Interviewer: The target is a TF-B3 domain-containing protein from Gossypium, possibly a single domain of it: MVRLLVVEANERELKVTFTEPFLRARELMFRDAGLGPLAFRCAQRENRMTFSGADWLKYQQRYRIRGGDTISIEGIANNQCETFEVIRA

The starting nanobody, numbered sequentially along its chain, is: EVQLVESGGGLVQPGGSLRLSCAASGSTISSYVNAWYRQAPGKGRELVAGILRNGITFYADSVKGRFTISRDNAKNTLYLQMNSLRPEDTAVYYCAFIEDYRGLVLGPKYWGQGTLVTVSS

Predicted structure:
Amino acid sequence: MVRLLVVEANERELKVTFTEPFLRARELMFRDAGLGPLAFRCAQRENRMTFSGADWLKYQQRYRIRGGDTISIEGIANNQCETFEVIRA
Amino acid sequence: EVQLVESGGGLVQPGGSLRLSCAASGSTISSYVNAWYRQAPGKGRELVAGILRNGITFYADSVKGRFTISRDNAKNTLYLQMNSLRPEDTAVYYCAFIEDYRGLVLGPKYWGQGTLVTVSS
Repeated sequence: MVRLLVVEANERELKVTFTEPFLRARELMFRDAGLGPLAFRCAQRENRMTFSGADWLKYQQRYRIRGGDTISIEGIANNQCETFEVIRA
Repeated sequence: EVQLVESGGGLVQPGGSLRLSCAASGSTISSYVNAWYRQAPGKGRELVAGILRNGITFYADSVKGRFTISRDNAKNTLYLQMNSLRPEDTAVYYCAFIEDYRGLVLGPKYWGQGTLVTVSS
């Protein structure tokens, strides 16, 4: 299980912070309970990971994540995970 | 037990400045990621600024260039210097201590009770 502090979230992207890499792929795929199959683009720069793309926009419009929320990711395997959930601050 | 006590809030005119303090007891401030959150009336809490254990700081875009987070390890105190205040900065401000583990930031573990900042003409 990976929990990540959201630094910023808007329609273009989700920015999270970390001190060590947790994902090597340039895409993260999962099945969301409300939205079905999703694929986020992933990019890393320094201590930040960003998630973006058309499916990120759907996710943000549905869940309205804010800076300071926490993302819980379970079951990471290559470019997939079992669970991607928001935990409100 | 870890306790966090905020102070320094008050009423200020737009363009003014305030400095918030968060005094910690029961544990060392540098053992956590430290952050300021705020909650405007009728809204959820949002991150304002944070500082990682290694000293790297980060800010919400809405406050970059106006607010500065810092800490004084000798006084076990976290600070938020707020300059060029705007009415939209009106909120209850909370400090939070956040655990990290194996390079991951886990989310807030301890919260203060909050200090009110009102920015109004």

All structures and outcomes here are computed predictions, not measurements.

The binder's Leu52, in CDR2, only grazes target Thr17 and Thr19. Following Leu52Asn, how does it compare with the starting design?

Designer: It is predicted to bind worse. The variant has no reliable pose, so I can only infer that a small polar amide suits this spot less than leucine does.

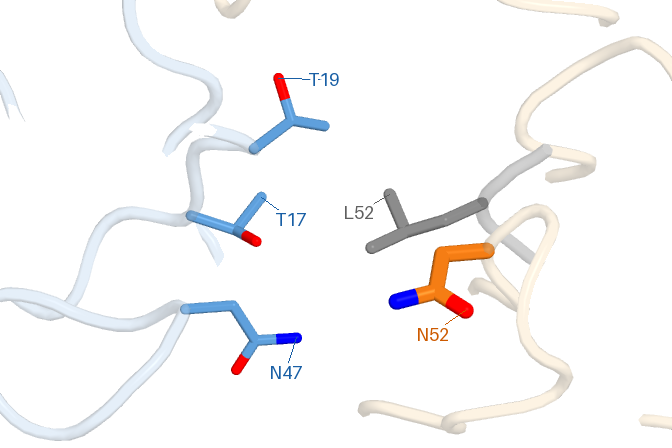
Leu52Asn beside target Thr17, Thr19 and Asn47, with the old side chain gray, the new one orange and target residues blue. Dashes in these pictures mark polar contacts in a single prediction; only those that persist from model to model count as bonds in the text.

Interviewer: Ile56, also in CDR2, brushes target Asn47. What happens to affinity with Ile56Gln?

Designer: Predicted affinity falls. No clear binding arrangement emerges, though glutamine, being flexible and polar, may offer a poorer packing surface.

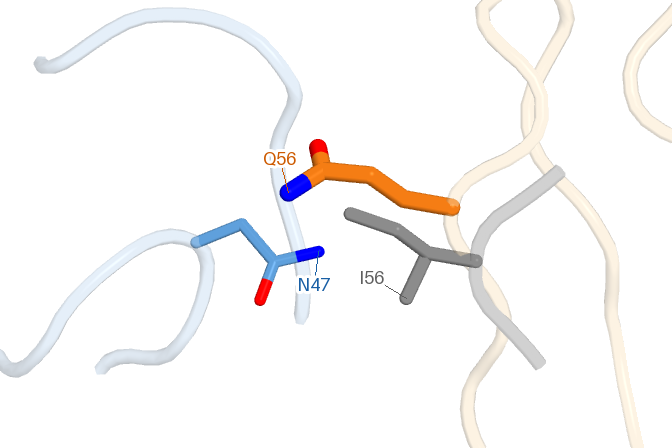
Ile56Gln beside target Asn47.

Interviewer: Tyr59 in CDR2 makes glancing contact with target Val7. Does Tyr59Trp weaken or strengthen binding?

Designer: It weakens predicted binding. The larger ring may be hard to accommodate, but the pose is too uncertain for contacts to explain the loss.

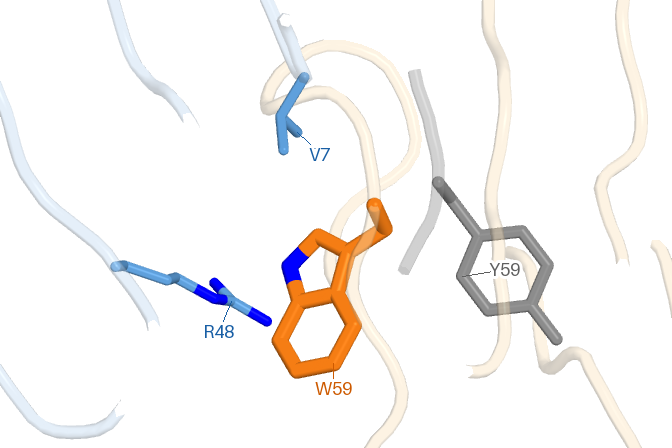
Tyr59Trp with target Val7 and Arg48.

Interviewer: In CDR3, Val105 rests against target Leu5. Would Val105Glu count as affinity-maturing?

Designer: No, it erodes computed affinity, and the binder cannot be placed with confidence. Putting a charge against leucine probably costs hydration while giving up a hydrophobic contact.

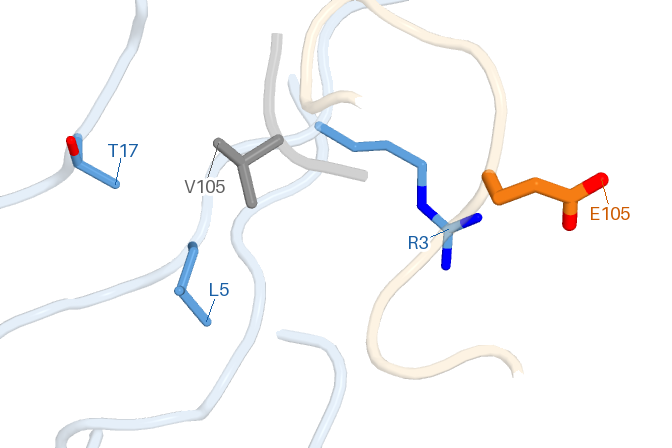
Val105Glu laid onto the earlier design's pose, with target Arg3, Leu5 and Thr17.

Interviewer: Phe58 in CDR2 lies across target Leu5 and Val7. How does the binder compare after Phe58Trp?

Designer: It is expected to bind worse, with no dependable pose. Those hydrophobic strand residues may fit a phenyl ring better than the bulkier indole.

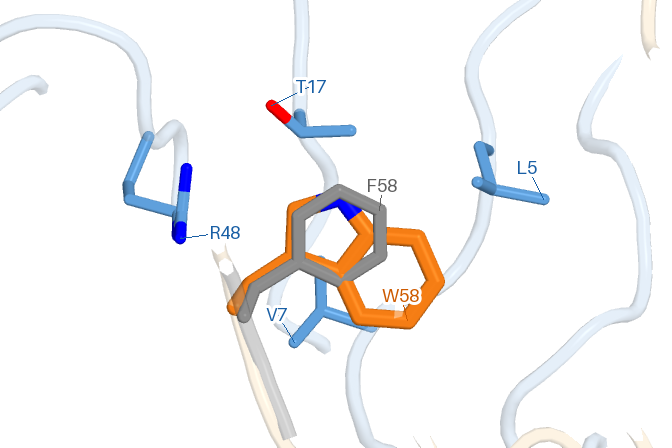
Phe58Trp with target Leu5, Val7, Thr17 and Arg48.

Interviewer: Leu104 in CDR3 touches target Val2. What does Leu104Phe do to affinity?

Designer: Modelled affinity holds about steady. The ring keeps target Val2 and also reaches Phe22, but that extra contact apparently adds little. The starting sequence remains the working design.

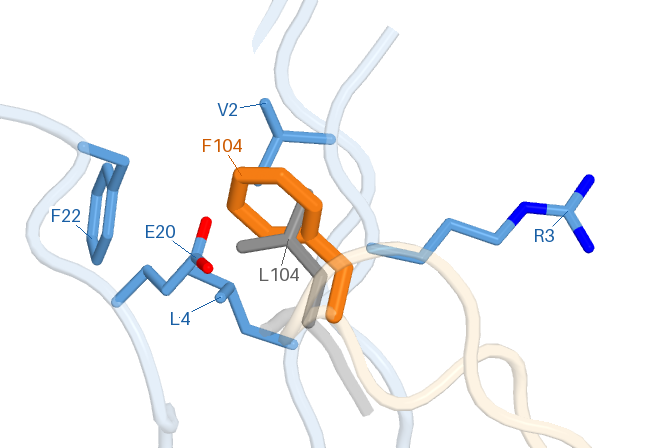
Leu104Phe with target residues including Val2 and Phe22.

Interviewer: Gly103 in CDR3 uses its backbone to hydrogen-bond with target Thr19 and Glu20. Does Gly103Asn weaken or strengthen binding?

Designer: It greatly strengthens predicted binding, and this variant becomes the working design. Asn103 packs against target Val2, Leu4 and Phe18, and its backbone pairs with that of target Arg3. Its side chain hydrogen-bonds to the backbones of target Thr19 and Glu20, and to the Thr19 side chain.

Its neighbours adjust too. Binder Arg102 gains a salt bridge to target Glu20 and a backbone hydrogen bond to Thr19. Binder Val105 now leans on target Arg3, while binder Leu104 leaves target Val2. The likely explanation is that the amide fills space glycine leaves empty and satisfies polar groups there, anchoring the loop.

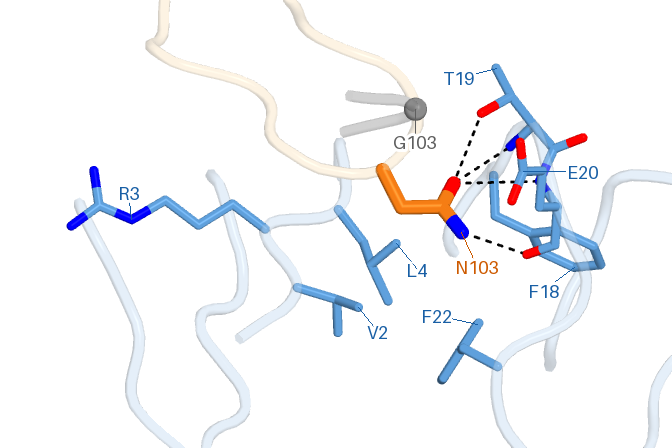
Gly103Asn, with the old binder laid onto the new pose, among target Val2, Arg3, Leu4, Phe18, Thr19 and Glu20.

Interviewer: Binder Val105 now pairs with the backbone of target Arg3 and packs against Arg3 and Leu4. Would Val105Leu mature affinity?

Designer: No, it sharply erodes predicted affinity and leaves no convincing pose. Hydrophobicity alone seems insufficient. Valine is shorter, and its branching near the backbone favors the extended shape that strand pairing needs.

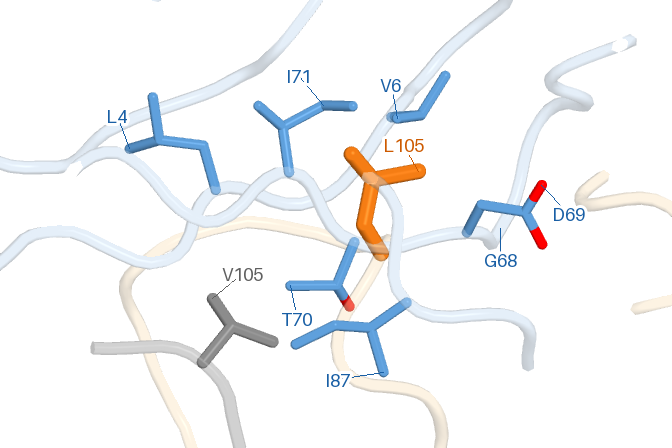
Val105Leu laid onto the earlier design's pose, with target residues including Leu4, Val6 and Thr70.

Interviewer: With that same valine against target Arg3 and Leu4, how does Val105Asp compare with the working design?

Designer: It is predicted to bind far worse, again without a settled pose. Aspartate is near valine in size, but it is charged and a poor strand former, and either property could upset the pairing.

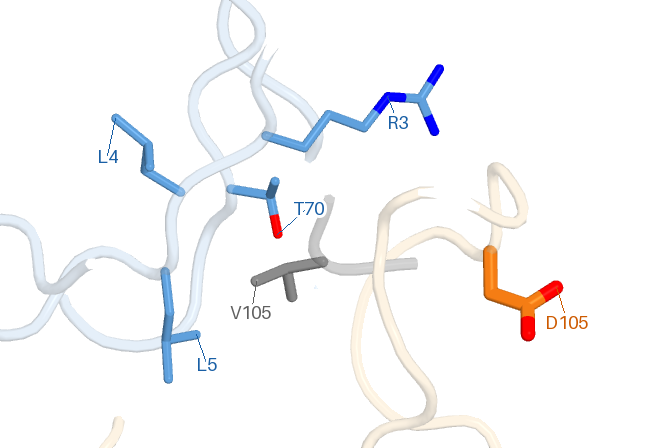
Val105Asp laid onto the earlier design's pose, with target Arg3, Leu4, Leu5 and Thr70.

Interviewer: Binder Asn103 sits against target Val2, Leu4 and Phe18 and bonds to Arg3, Thr19 and Glu20. What happens to affinity with Asn103Val?

Designer: Computed affinity falls steeply. Valine keeps the backbone pairing with target Arg3 and touches Val2 and Glu20, but the hydrogen bonds to Thr19 and Glu20 disappear, as does the packing against Leu4 and Phe18. That suggests the site needs the amide's shape and polarity.

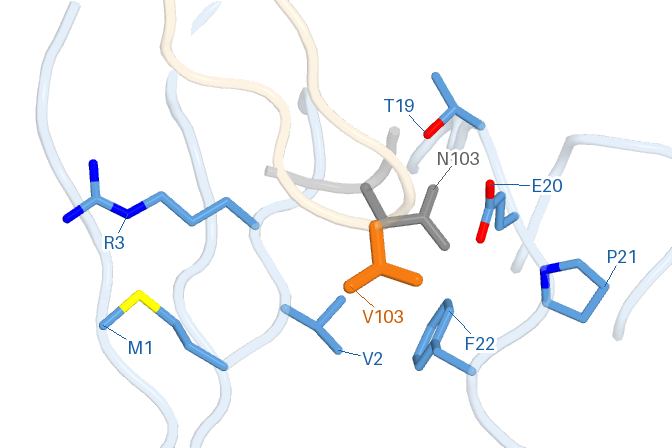
Asn103Val with target residues including Val2, Arg3, Thr19 and Glu20.

Interviewer: Ile98 in CDR3 just reaches target Leu5. Does Ile98Phe weaken or strengthen binding?

Designer: It weakens modelled binding severely. There is no trustworthy pose, and the faint original contact doesn't explain so large a loss. Perhaps the ring disturbs the shape of CDR3.

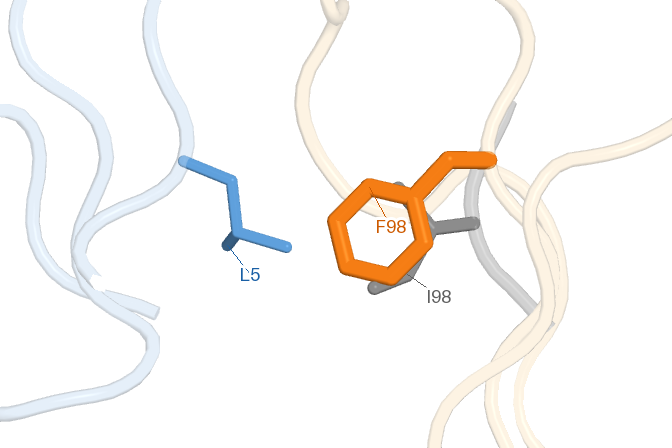
Ile98Phe beside target Leu5.

Interviewer: Binder Leu104 currently lies against target Arg3. Is Leu104Gln an affinity-maturing swap?

Designer: No, it erodes predicted affinity. Glutamine touches target Met1 and hydrogen-bonds to its backbone, but binder Asn103 loses its packing with target Leu4 and Phe18 and its bond to the Thr19 backbone. The new interaction seems to come at the price of unseating its neighbour.

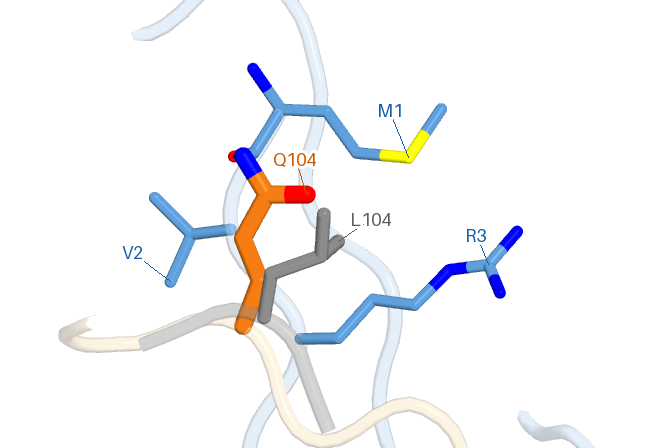
Leu104Gln with target Met1, Val2 and Arg3.

Interviewer: In the working design, Phe58 covers target Leu5, Val7 and Thr17. How does Phe58Trp compare in this setting?

Designer: It is expected to bind far worse. Tryptophan keeps target Leu5 and Val7 but trades Thr17 for Gly67, while binder Leu52 picks up Thr17. In the binder's framework, Leu47 loses target Val7, Asp61 loses its salt bridge to target Lys15, and Tyr37 loses its hydrogen bond to the target's Gly68 backbone. The larger ring probably shifts how this whole face sits, which would also fit its earlier result.

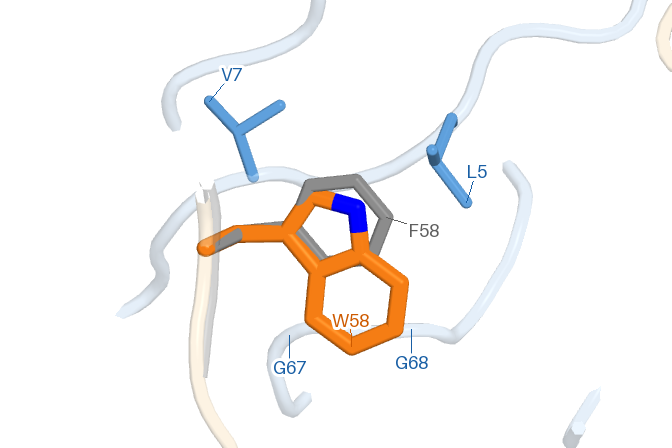
Phe58Trp, with the old binder laid onto the new pose, beside target Leu5, Val7, Gly67 and Gly68.

Interviewer: The amide of binder Asn103 bonds to target Thr19 and Glu20. What happens to affinity with Asn103Asp?

Designer: Predicted affinity drops a long way, and the binder's placement becomes uncertain. Aspartate has almost the same shape, but its side chain cannot donate hydrogen bonds and would bring negative charge near target Glu20. Together with the valine result, this points to a need for a neutral donor.

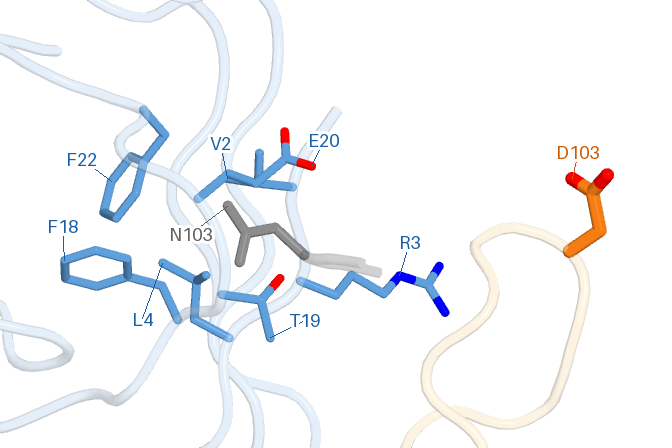
Asn103Asp laid onto the earlier design's pose, with target residues including Phe18, Thr19 and Glu20.

Interviewer: Asp100 in CDR3 has no consistent contact with the target. Does Asp100Phe weaken or strengthen binding?

Designer: It weakens computed binding. The ring meets target Thr19 and binder Leu52 reaches target Asn47, while binder Tyr37 loses its bond to target Gly68. These contacts don't clearly explain the result; aspartate may help the loop's shape or hydration.

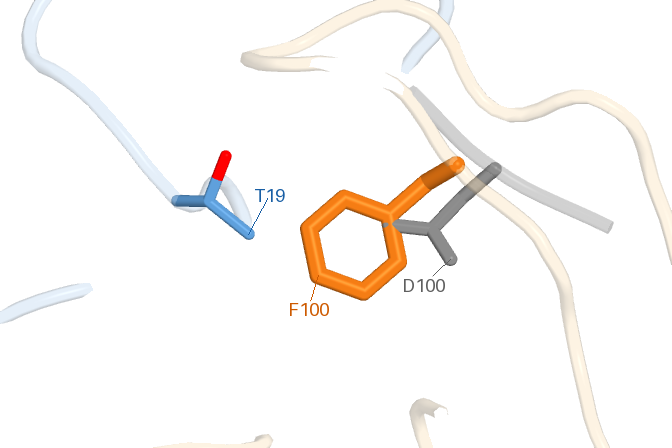
Asp100Phe beside target Thr19.

Interviewer: Binder Ile56 still only skims target Asn47. Would Ile56Tyr mature affinity?

Designer: Yes, predicted affinity improves, and the swap joins Gly103Asn in the working design. Tyrosine packs against the target loop at Glu46 and Asn47, and binder Leu52 settles against target Thr17 and Asn47. A broad, rigid ring plausibly covers this loop as neither isoleucine nor glutamine can. The bond from binder Tyr37 to target Gly68 goes here too, so it appears dispensable.

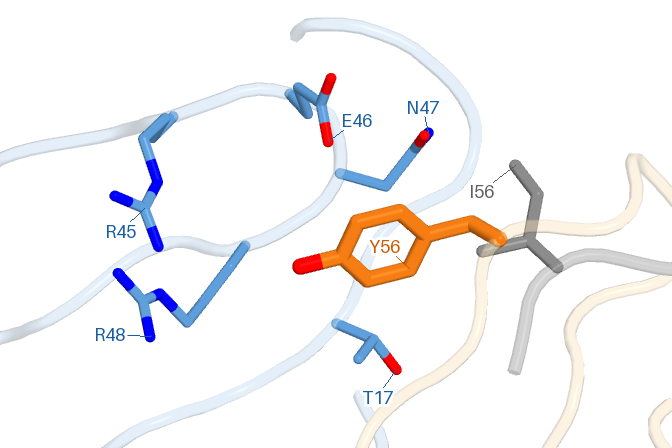
Ile56Tyr with target residues including Thr17, Glu46 and Asn47.

Interviewer: With binder Leu52 now against target Thr17 and Asn47, how does Leu52His compare with the working design?

Designer: It is predicted to bind worse. Histidine touches target Thr17 and hydrogen-bonds to it but gives up Asn47, and binder Tyr56 loses target Glu46. As with asparagine here, a polar side chain seems a poor substitute for leucine's packing.

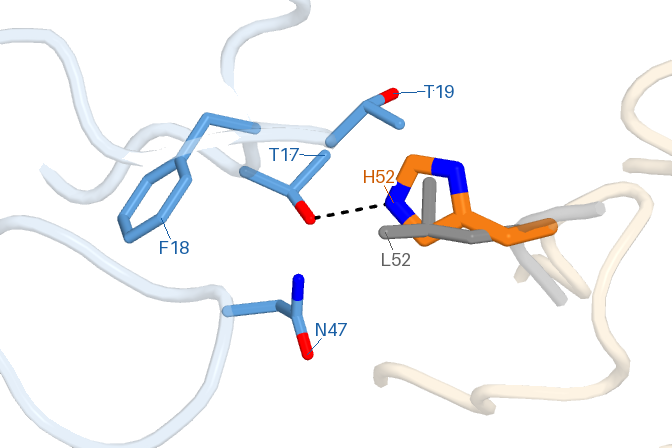
Leu52His with target Thr17, Phe18, Thr19 and Asn47.

Interviewer: Which design comes out best overall?

Designer: Ile56Tyr+Gly103Asn, which is predicted to bind far better than the start, with moderate confidence in its modelled interface. Its sequence is: EVQLVESGGGLVQPGGSLRLSCAASGSTISSYVNAWYRQAPGKGRELVAGILRNGYTFYADSVKGRFTISRDNAKNTLYLQMNSLRPEDTAVYYCAFIEDYRNLVLGPKYWGQGTLVTVSS

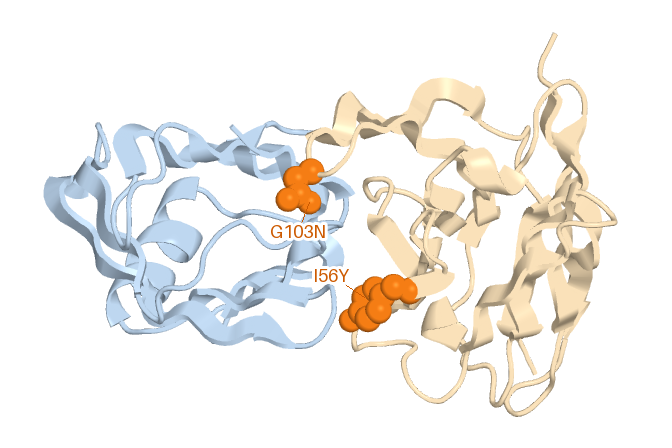
The whole final complex, with the target pale blue, the binder pale orange and the Ile56Tyr+Gly103Asn side chains as orange spheres.

Interviewer: What does this target want from a binder?

Designer: The predictions favor a CDR3 that pairs with the target's backbone at Arg3, using binder positions 103 and 105. Position 103 does best with asparagine, whose neutral amide bonds to target Thr19 and Glu20, and 105 with a compact valine, which in the final design lies against target Arg3 and Thr70. Binder Arg102 adds a salt bridge to target Glu20. Position 104 suits leucine, with phenylalanine comparable in the starting design.

In CDR2, they favor well-fitted packing: Phe58 over target Leu5, Val7 and Thr17, Leu52 against target Thr17 and Asn47, and Tyr56 on target Glu46 and Asn47. From the framework, Leu47 shares the target's Leu5 and Val7 patch and Asp61 pairs with target Lys15, although no swap tests either.

They disfavor larger aromatics at binder positions 58, 59, 98 and 100, acids at 103 and 105, leucine at 105, and the polar replacements tried at 52 and 104. A new contact is expected to be a poor trade when it unseats a well-placed neighbour.